Researcher: The target is antibiotic biosynthesis monooxygenase from Terrabacteria group bacterium ANGP1.

Target sequence: MIRTILRMTVHPGGEAEFERRFADLDVLGAAARVAGLRSGELLRPHGGGPYVVTATWDTPEAYQAWRDSAARKEVGAGLDPFVALSPDPEIYDVCHVHPLRR

Starting minibinder: SNPSAEVKATVQRGGEQYEVTLENYREVFEEILRRGYREGLEPYAVESLVMMIKFSEFSEEEKERMIRELEELARRVAREFSQ

Folding the sequences together gives this model.
């Protein structure tokens, strides 16, 4: 299982529109249909800083299938108007999980 | 120092970032528009450039000029791709 982290600096003042566009494009739903996304979140920073799209995938191959898809190209193009800067995504092996909430 | 070379905006398309100045903005417009048409994503390409101008550090007079030039270029590129 891997985790991916994509950071996106959104134009100041465009945050509400960016969040709406992310939902309207169904970005994480598209990833789930194409490639078997396990989980995903869009994270709003509490202070200054970038938004984060984070997701878990069964395998690196599942994530690569998403990266190569026409669906990713299209949703990426739809988000780009709101994004001032977005470094390449980071990829991690998930080596420990604590699933309990008590 | 050369004020026309000062970076006053950035724009992102398809994982690439472009630094925008008074010297290069026409070339950036052309690259992004033509790429958008080649990919069938031209409405988003146009939106990216409009949003970049809106949120840029360019003066209001410079922004108005850039919008006019973008509109003219977009019409030209659209005609070229319809042939």
């Amino acid at each position: 299982m891997i985790r991916t982290i994509l950071r996106m600096t959104v134009h100041p003042g465009g945050e509400a529109e960016f969040e709406r566009r992310f939902a309207d494009l169904d970005v994480l739903g598209a990833a789930a249909r194409v490639a078997g996304l396990r989980s995903g979140e869009l994270l709003r920073p509490h202070g200054g800083g970038p938004y984060v799209v984070t997701a878990t995938w069964d395998t690196p191959e599942a994530y690569q299938a998403w990266r190569d898809s026409a669906a990713r190209k299209e949703v990426g193009a739809g988000l780009d108007p709101f994004v001032a800067l977005s470094p390449d995504p980071e990829i991690y092996d998930v080596c420990h999980v604590h699933p309990l909430r008590r | 120092s050369n004020p026309s070379a000062e970076v006053k905006a950035t724009v992102q398309r398809g994982g690439e970032q472009y630094e925008v100045t008074l010297e290069n903005y026409r070339e950036v417009f052309e690259e992004i528009l033509r790429r958008g048409y080649r990919e069938g994503l031209e409405p988003y390409a146009v939106e990216s450039l409009v949003m970049m101008i809106k949120f840029s550090e360019f003066s209001e007079e410079e922004k108005e000029r850039m919008i006019r030039e973008l509109e003219e270029l977009a019409r030209r590129v659209a005609r070229e791709f319809s042939q």

Modeller: Every structure and binding effect here is computed, not measured.

Researcher: The first step changes the binder by T10->Y/E47->V/F55->V. What happens?

Modeller: It ranks far lower. In the starting design, T10 hydrogen-bonds to the backbone of target A84, E47 forms a salt bridge with target R21, and F55 rests against target H11 and G13. The variant has no reliable pose, so no single change can be blamed.

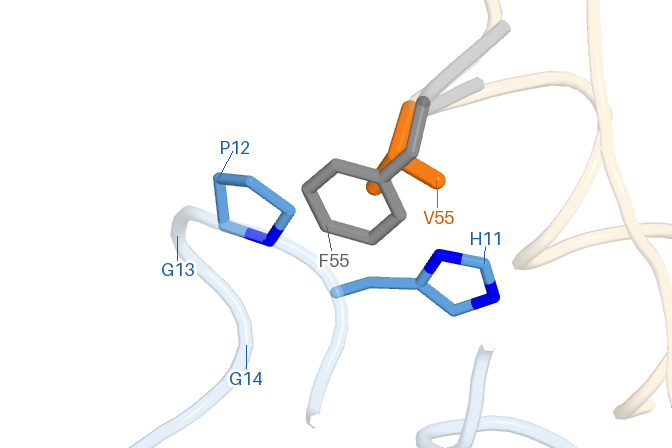
F55->V beside target H11, P12, G13 and G14, with the old side chain gray, the new one orange and target residues blue. Here and below, any dashes link polar atoms that lie close in one sampled model; the description keeps to bonds found in a majority of the models.

Researcher: What about Q12->E/E39->Y/E47->A?

Modeller: Predicted affinity is much lower, and the placement is uncertain. Binder Q12 originally hydrogen-bonds to the backbone of target S86, and E39 pairs with target K73. Neither tyrosine nor alanine can maintain a salt bridge, which may contribute.

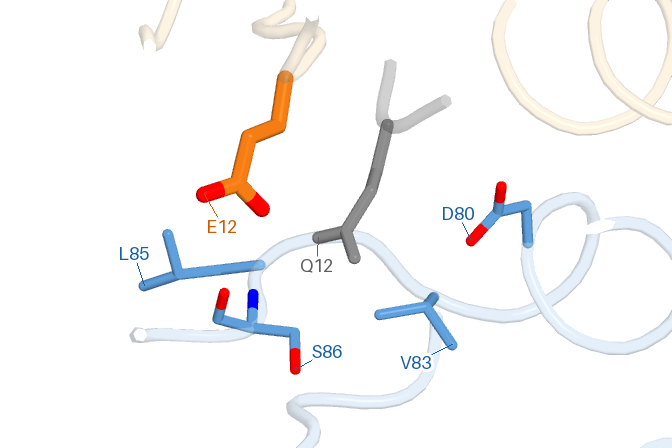
Q12->E, laid onto the earlier pose, near target D80, V83, L85 and S86.

Researcher: And E47->F/F55->L?

Modeller: That comes out far behind in the prediction, with no dependable pose. Phenylalanine might cover target P81, as E47 does, but offers R21 no negative charge. Leucine, meanwhile, removes the ring beside target H11.

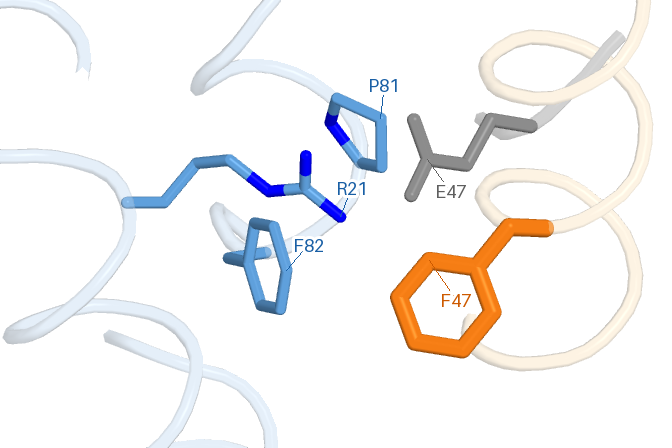
E47->F near target R21, P81 and F82.

Researcher: How does Q12->L/R13->Y/E47->D fare?

Modeller: It ranks much lower and finds no clear placement. Leucine's side chain cannot hydrogen-bond like Q12's, and aspartate may fall short of target R21. Binder R13 only grazes target A77 and D80 at the start, so its part is unclear.

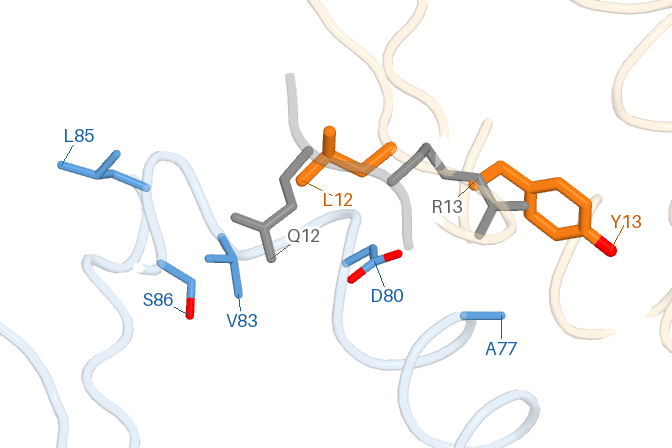
Q12->L/R13->Y near target A77, D80, V83, L85 and S86.

Researcher: What does E39->Y/E47->D/F55->L do?

Modeller: Predicted affinity drops steeply, leaving no trustworthy pose. The acid facing target K73 is gone, the one facing R21 is shortened, and the aromatic ring at binder position 55 is lost. Any of these could matter.

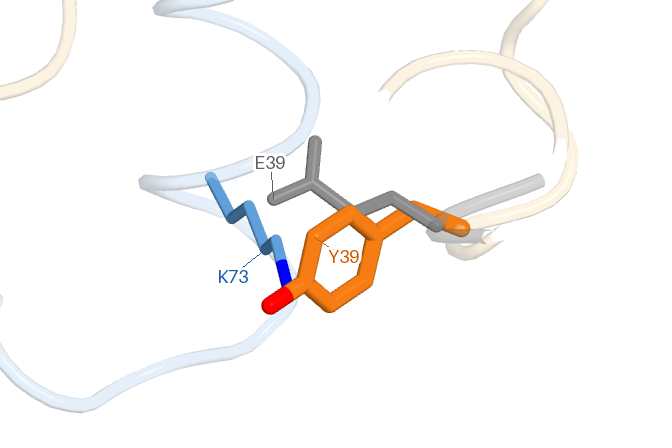
E39->Y, laid onto the earlier pose, beside target K73.

Researcher: Next is Y44->D/F55->M.

Modeller: It lands far behind in the prediction, with its position unresolved. Binder Y44 lies over target A77 and G78, small residues that leave room for a broad ring. A short, charged aspartate probably covers them poorly, though F55 changes too.

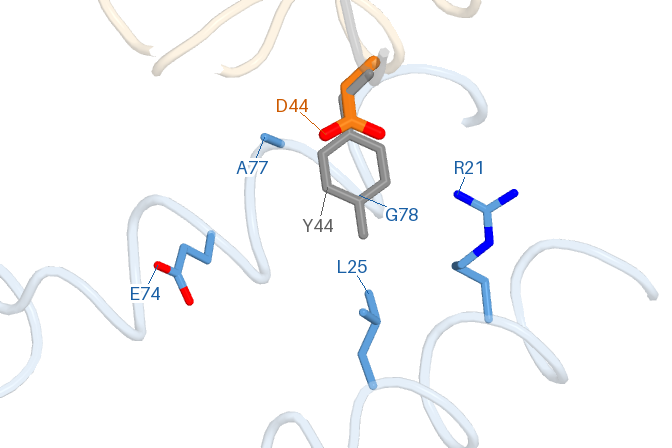
Y44->D near target R21, L25, E74, A77 and G78.

Researcher: What about L41->R/F55->Q?

Modeller: This ranks far lower, without a convincing pose. Binder L41 sits against target K73, E74 and A77. Arginine could be repelled by K73, and glutamine makes position 55 polar, but the effects cannot be separated.

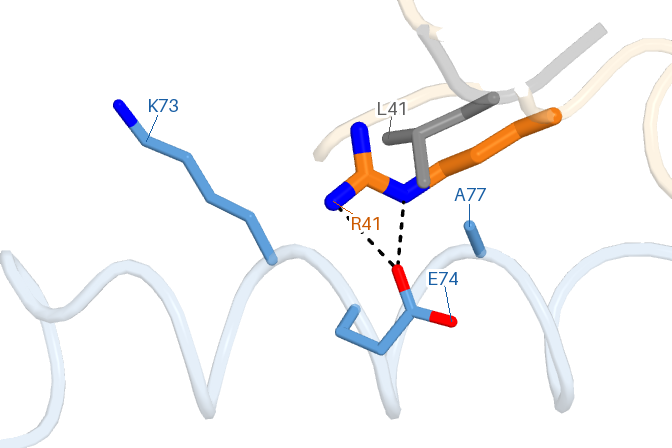
L41->R near target K73, E74 and A77.

Researcher: And M51->I/F55->L?

Modeller: Predicted affinity is far lower, and no pose is credible. Binder M51 nestles against target P81 and F82. Both replacements remain hydrophobic, which suggests that shape matters too: methionine's flexible reach, phenylalanine's flat face, or both.

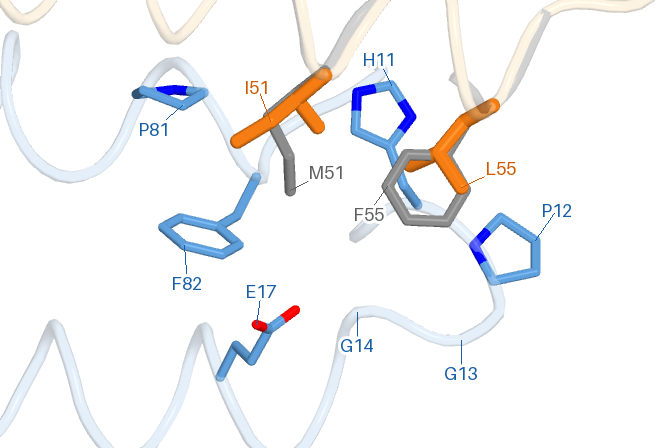
M51->I/F55->L, laid onto the earlier pose, near target H11, G13, P81 and F82.

Researcher: How about E39->D/L41->G?

Modeller: It ranks lower. The shorter D39 only brushes target K73, losing the salt bridge, while G41 keeps none of leucine's steady contacts. Glycine may also loosen the binder's second helix.

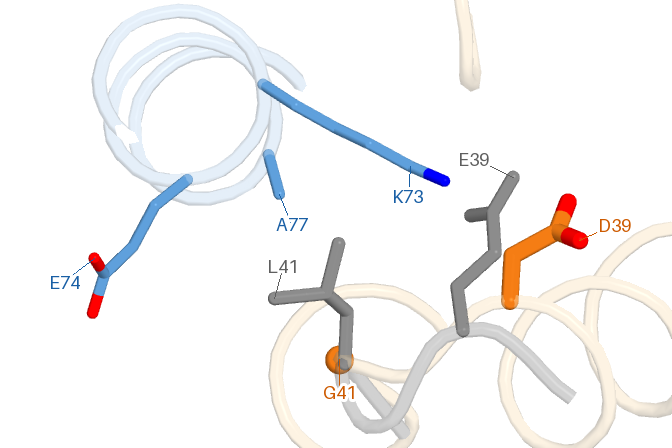
E39->D/L41->G near target K73, E74 and A77.

Researcher: What comes of Q12->K/L41->Q/E47->D?

Modeller: It falls far behind in the prediction and cannot be placed reliably. Lysine may disturb the hydrogen bond to target S86, glutamine brings polarity against A77, and aspartate again shortens the reach toward R21.

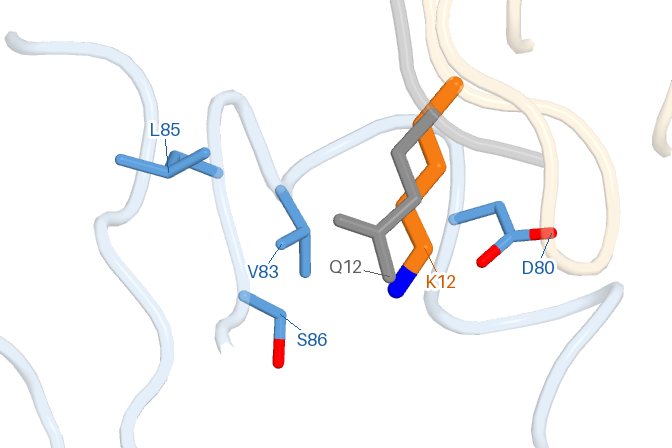
Q12->K near target D80, V83, L85 and S86.

Researcher: And V11->M?

Modeller: Predicted affinity is higher, making this the best design so far. Binder V11 has no steady target contact, whereas methionine lightly touches target V83 and A84. Neighbouring binder Q12 gains a backbone-to-backbone hydrogen bond with V83, so the benefit may come from how the binder's first strand settles against this loop.

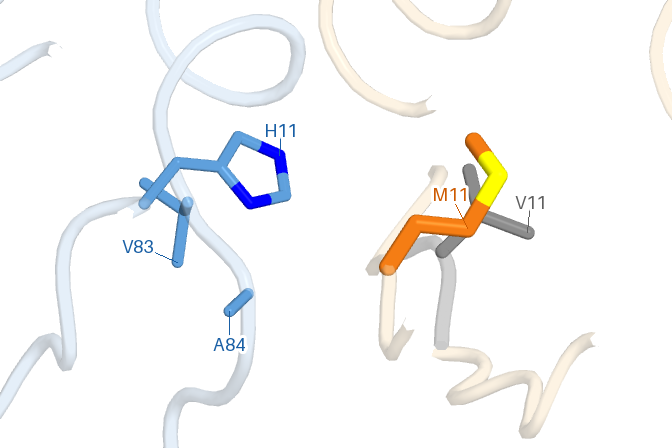
V11->M near target H11, V83 and A84.

Researcher: Building on that, what does T10->I/L41->F/Y44->H do?

Modeller: It ranks far below the best design so far, which stays unchanged. I10 skims target H11 and A84, as T10 does in that design. F41 adds target E74 to leucine's contacts with K73 and A77, and H44 still covers A77 and G78. Binder Q12 loses a hydrogen bond to target D80, but the contacts hardly explain so large a drop.

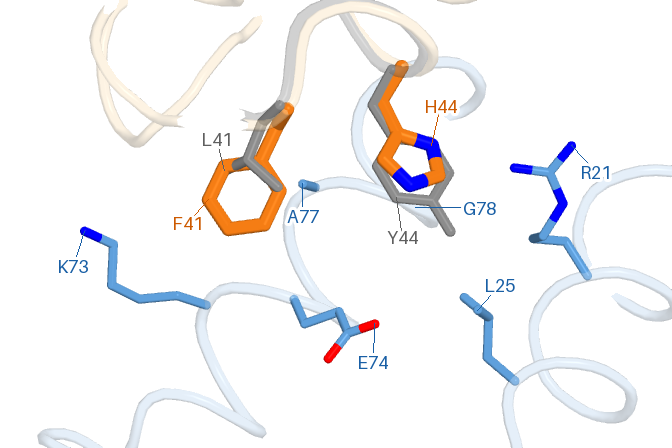
L41->F/Y44->H near target K73, E74, A77 and G78.

Researcher: What about R13->M/L41->F?

Modeller: It comes out ahead in the prediction, and both changes carry forward. F41 again extends the packing to target E74. Yet M13 only grazes target D80, giving up the salt bridge R13 makes in the preceding best design, and binder Q12 loses its backbone bond to V83. Neither change can take sole credit, but F41 is evidently tolerated, casting suspicion on I10 or H44 in the previous step.

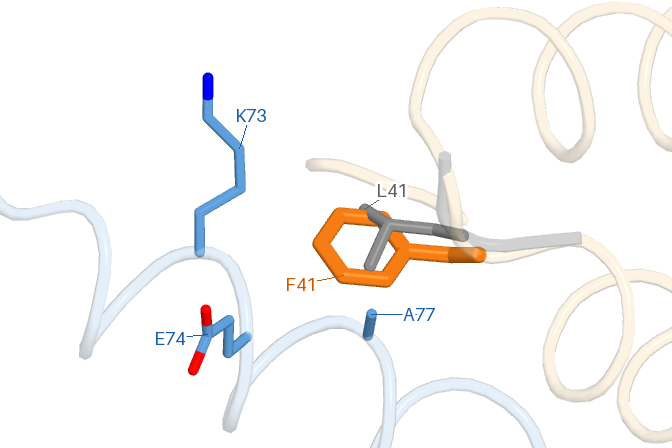
L41->F against target K73, E74 and A77.

Researcher: How does E47->L/F55->N compare?

Modeller: Predicted affinity is much lower than for the best design so far, with no settled pose. Leucine cannot form a salt bridge with target R21, and small, polar asparagine probably cannot replace F55's ring against target H11, G13 and G14.

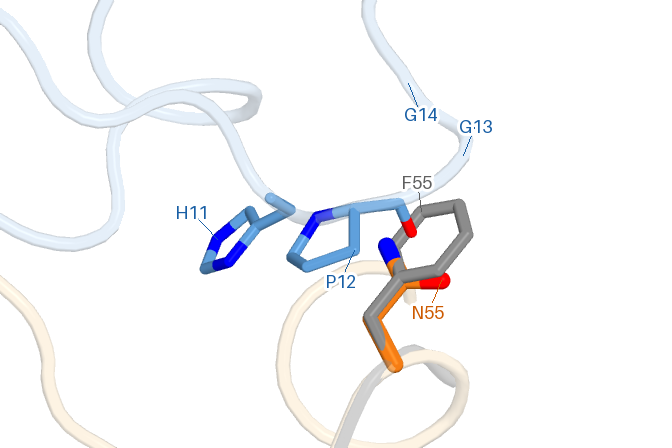
E47->L/F55->N is represented by F55->N, laid onto the earlier pose, near target H11, P12, G13 and G14.

Researcher: And F41->L/S48->T/I67->L?

Modeller: This ranks higher and becomes the best design so far. Leucine gives up target E74 but keeps K73 and A77, and binder E39 regains its salt bridge with K73. T48 meets target P81 as serine does, perhaps more snugly with its extra methyl. Position 67, in the binder's third helix, has no steady target contact either way, and binder M11 loses a backbone hydrogen bond with target A84. Which change helps remains unresolved.

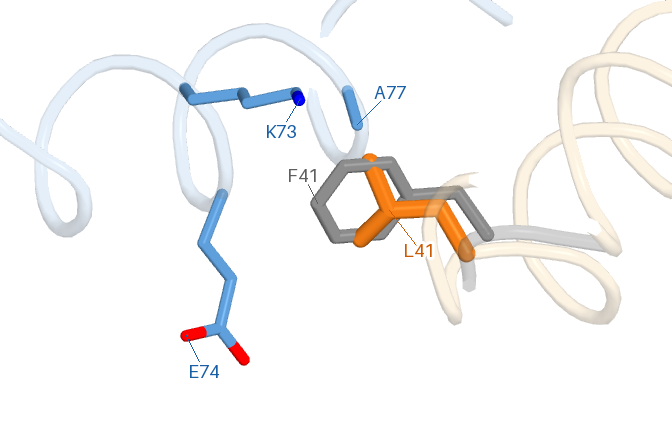
F41->L against target K73, E74 and A77.

Researcher: What happens with Q17->H/L41->V?

Modeller: It ranks about the same, so neither change is kept. Binder H17 retains glutamine's contact with target L85 and adds a hydrogen bond to the backbone of S86. The smaller V41 touches A77 but no longer K73, and E39's salt bridge disappears. Gains and losses may cancel.

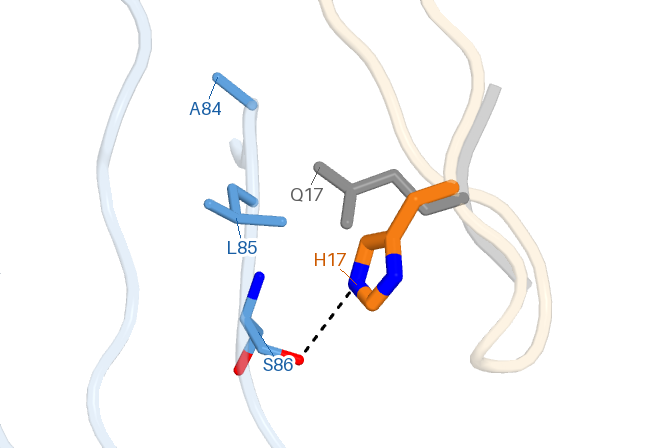
Q17->H near target A84, L85 and S86.

Researcher: Which design is best overall?

Modeller: The one carrying V11->M/R13->M/S48->T/I67->L, which ranks far higher than the start and has a confidently predicted interface.

Final sequence: SNPSAEVKATMQMGGEQYEVTLENYREVFEEILRRGYREGLEPYAVETLVMMIKFSEFSEEEKERMLRELEELARRVAREFSQ

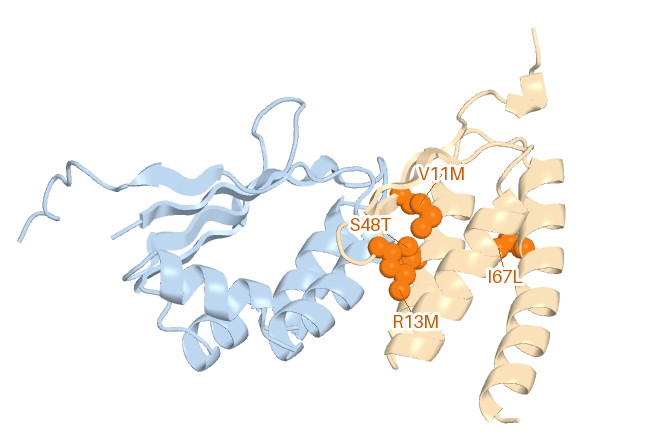
The final complex, with the target pale blue, the binder pale orange and side chains differing from the start as orange spheres.

Researcher: What does this target want from a binder?

Modeller: The predictions favor nonpolar packing along the binder's second helix: leucine or phenylalanine at 41 against target K73 and A77, tyrosine at 44 over A77 and G78, threonine at 48 on P81, methionine at 51 on P81 and F82, and phenylalanine at 55 against the H11–G14 loop. Binder glutamates at 39 and 47 supply salt bridges to target K73 and R21.

On the binder's strands and their connecting loop, the predictions favor hydrogen bonding: T10 to target A84, Q12 to D80 and S86, and the G14 backbone to D80. Methionine suits binder position 11, and Q17 rests on target L85.

They argue against shortening or neutralizing those glutamates, replacing Q12 or the rings at 44 and 55, and putting glycine or polar residues at 41. Those warnings all come from combined changes, so each position's share is uncertain.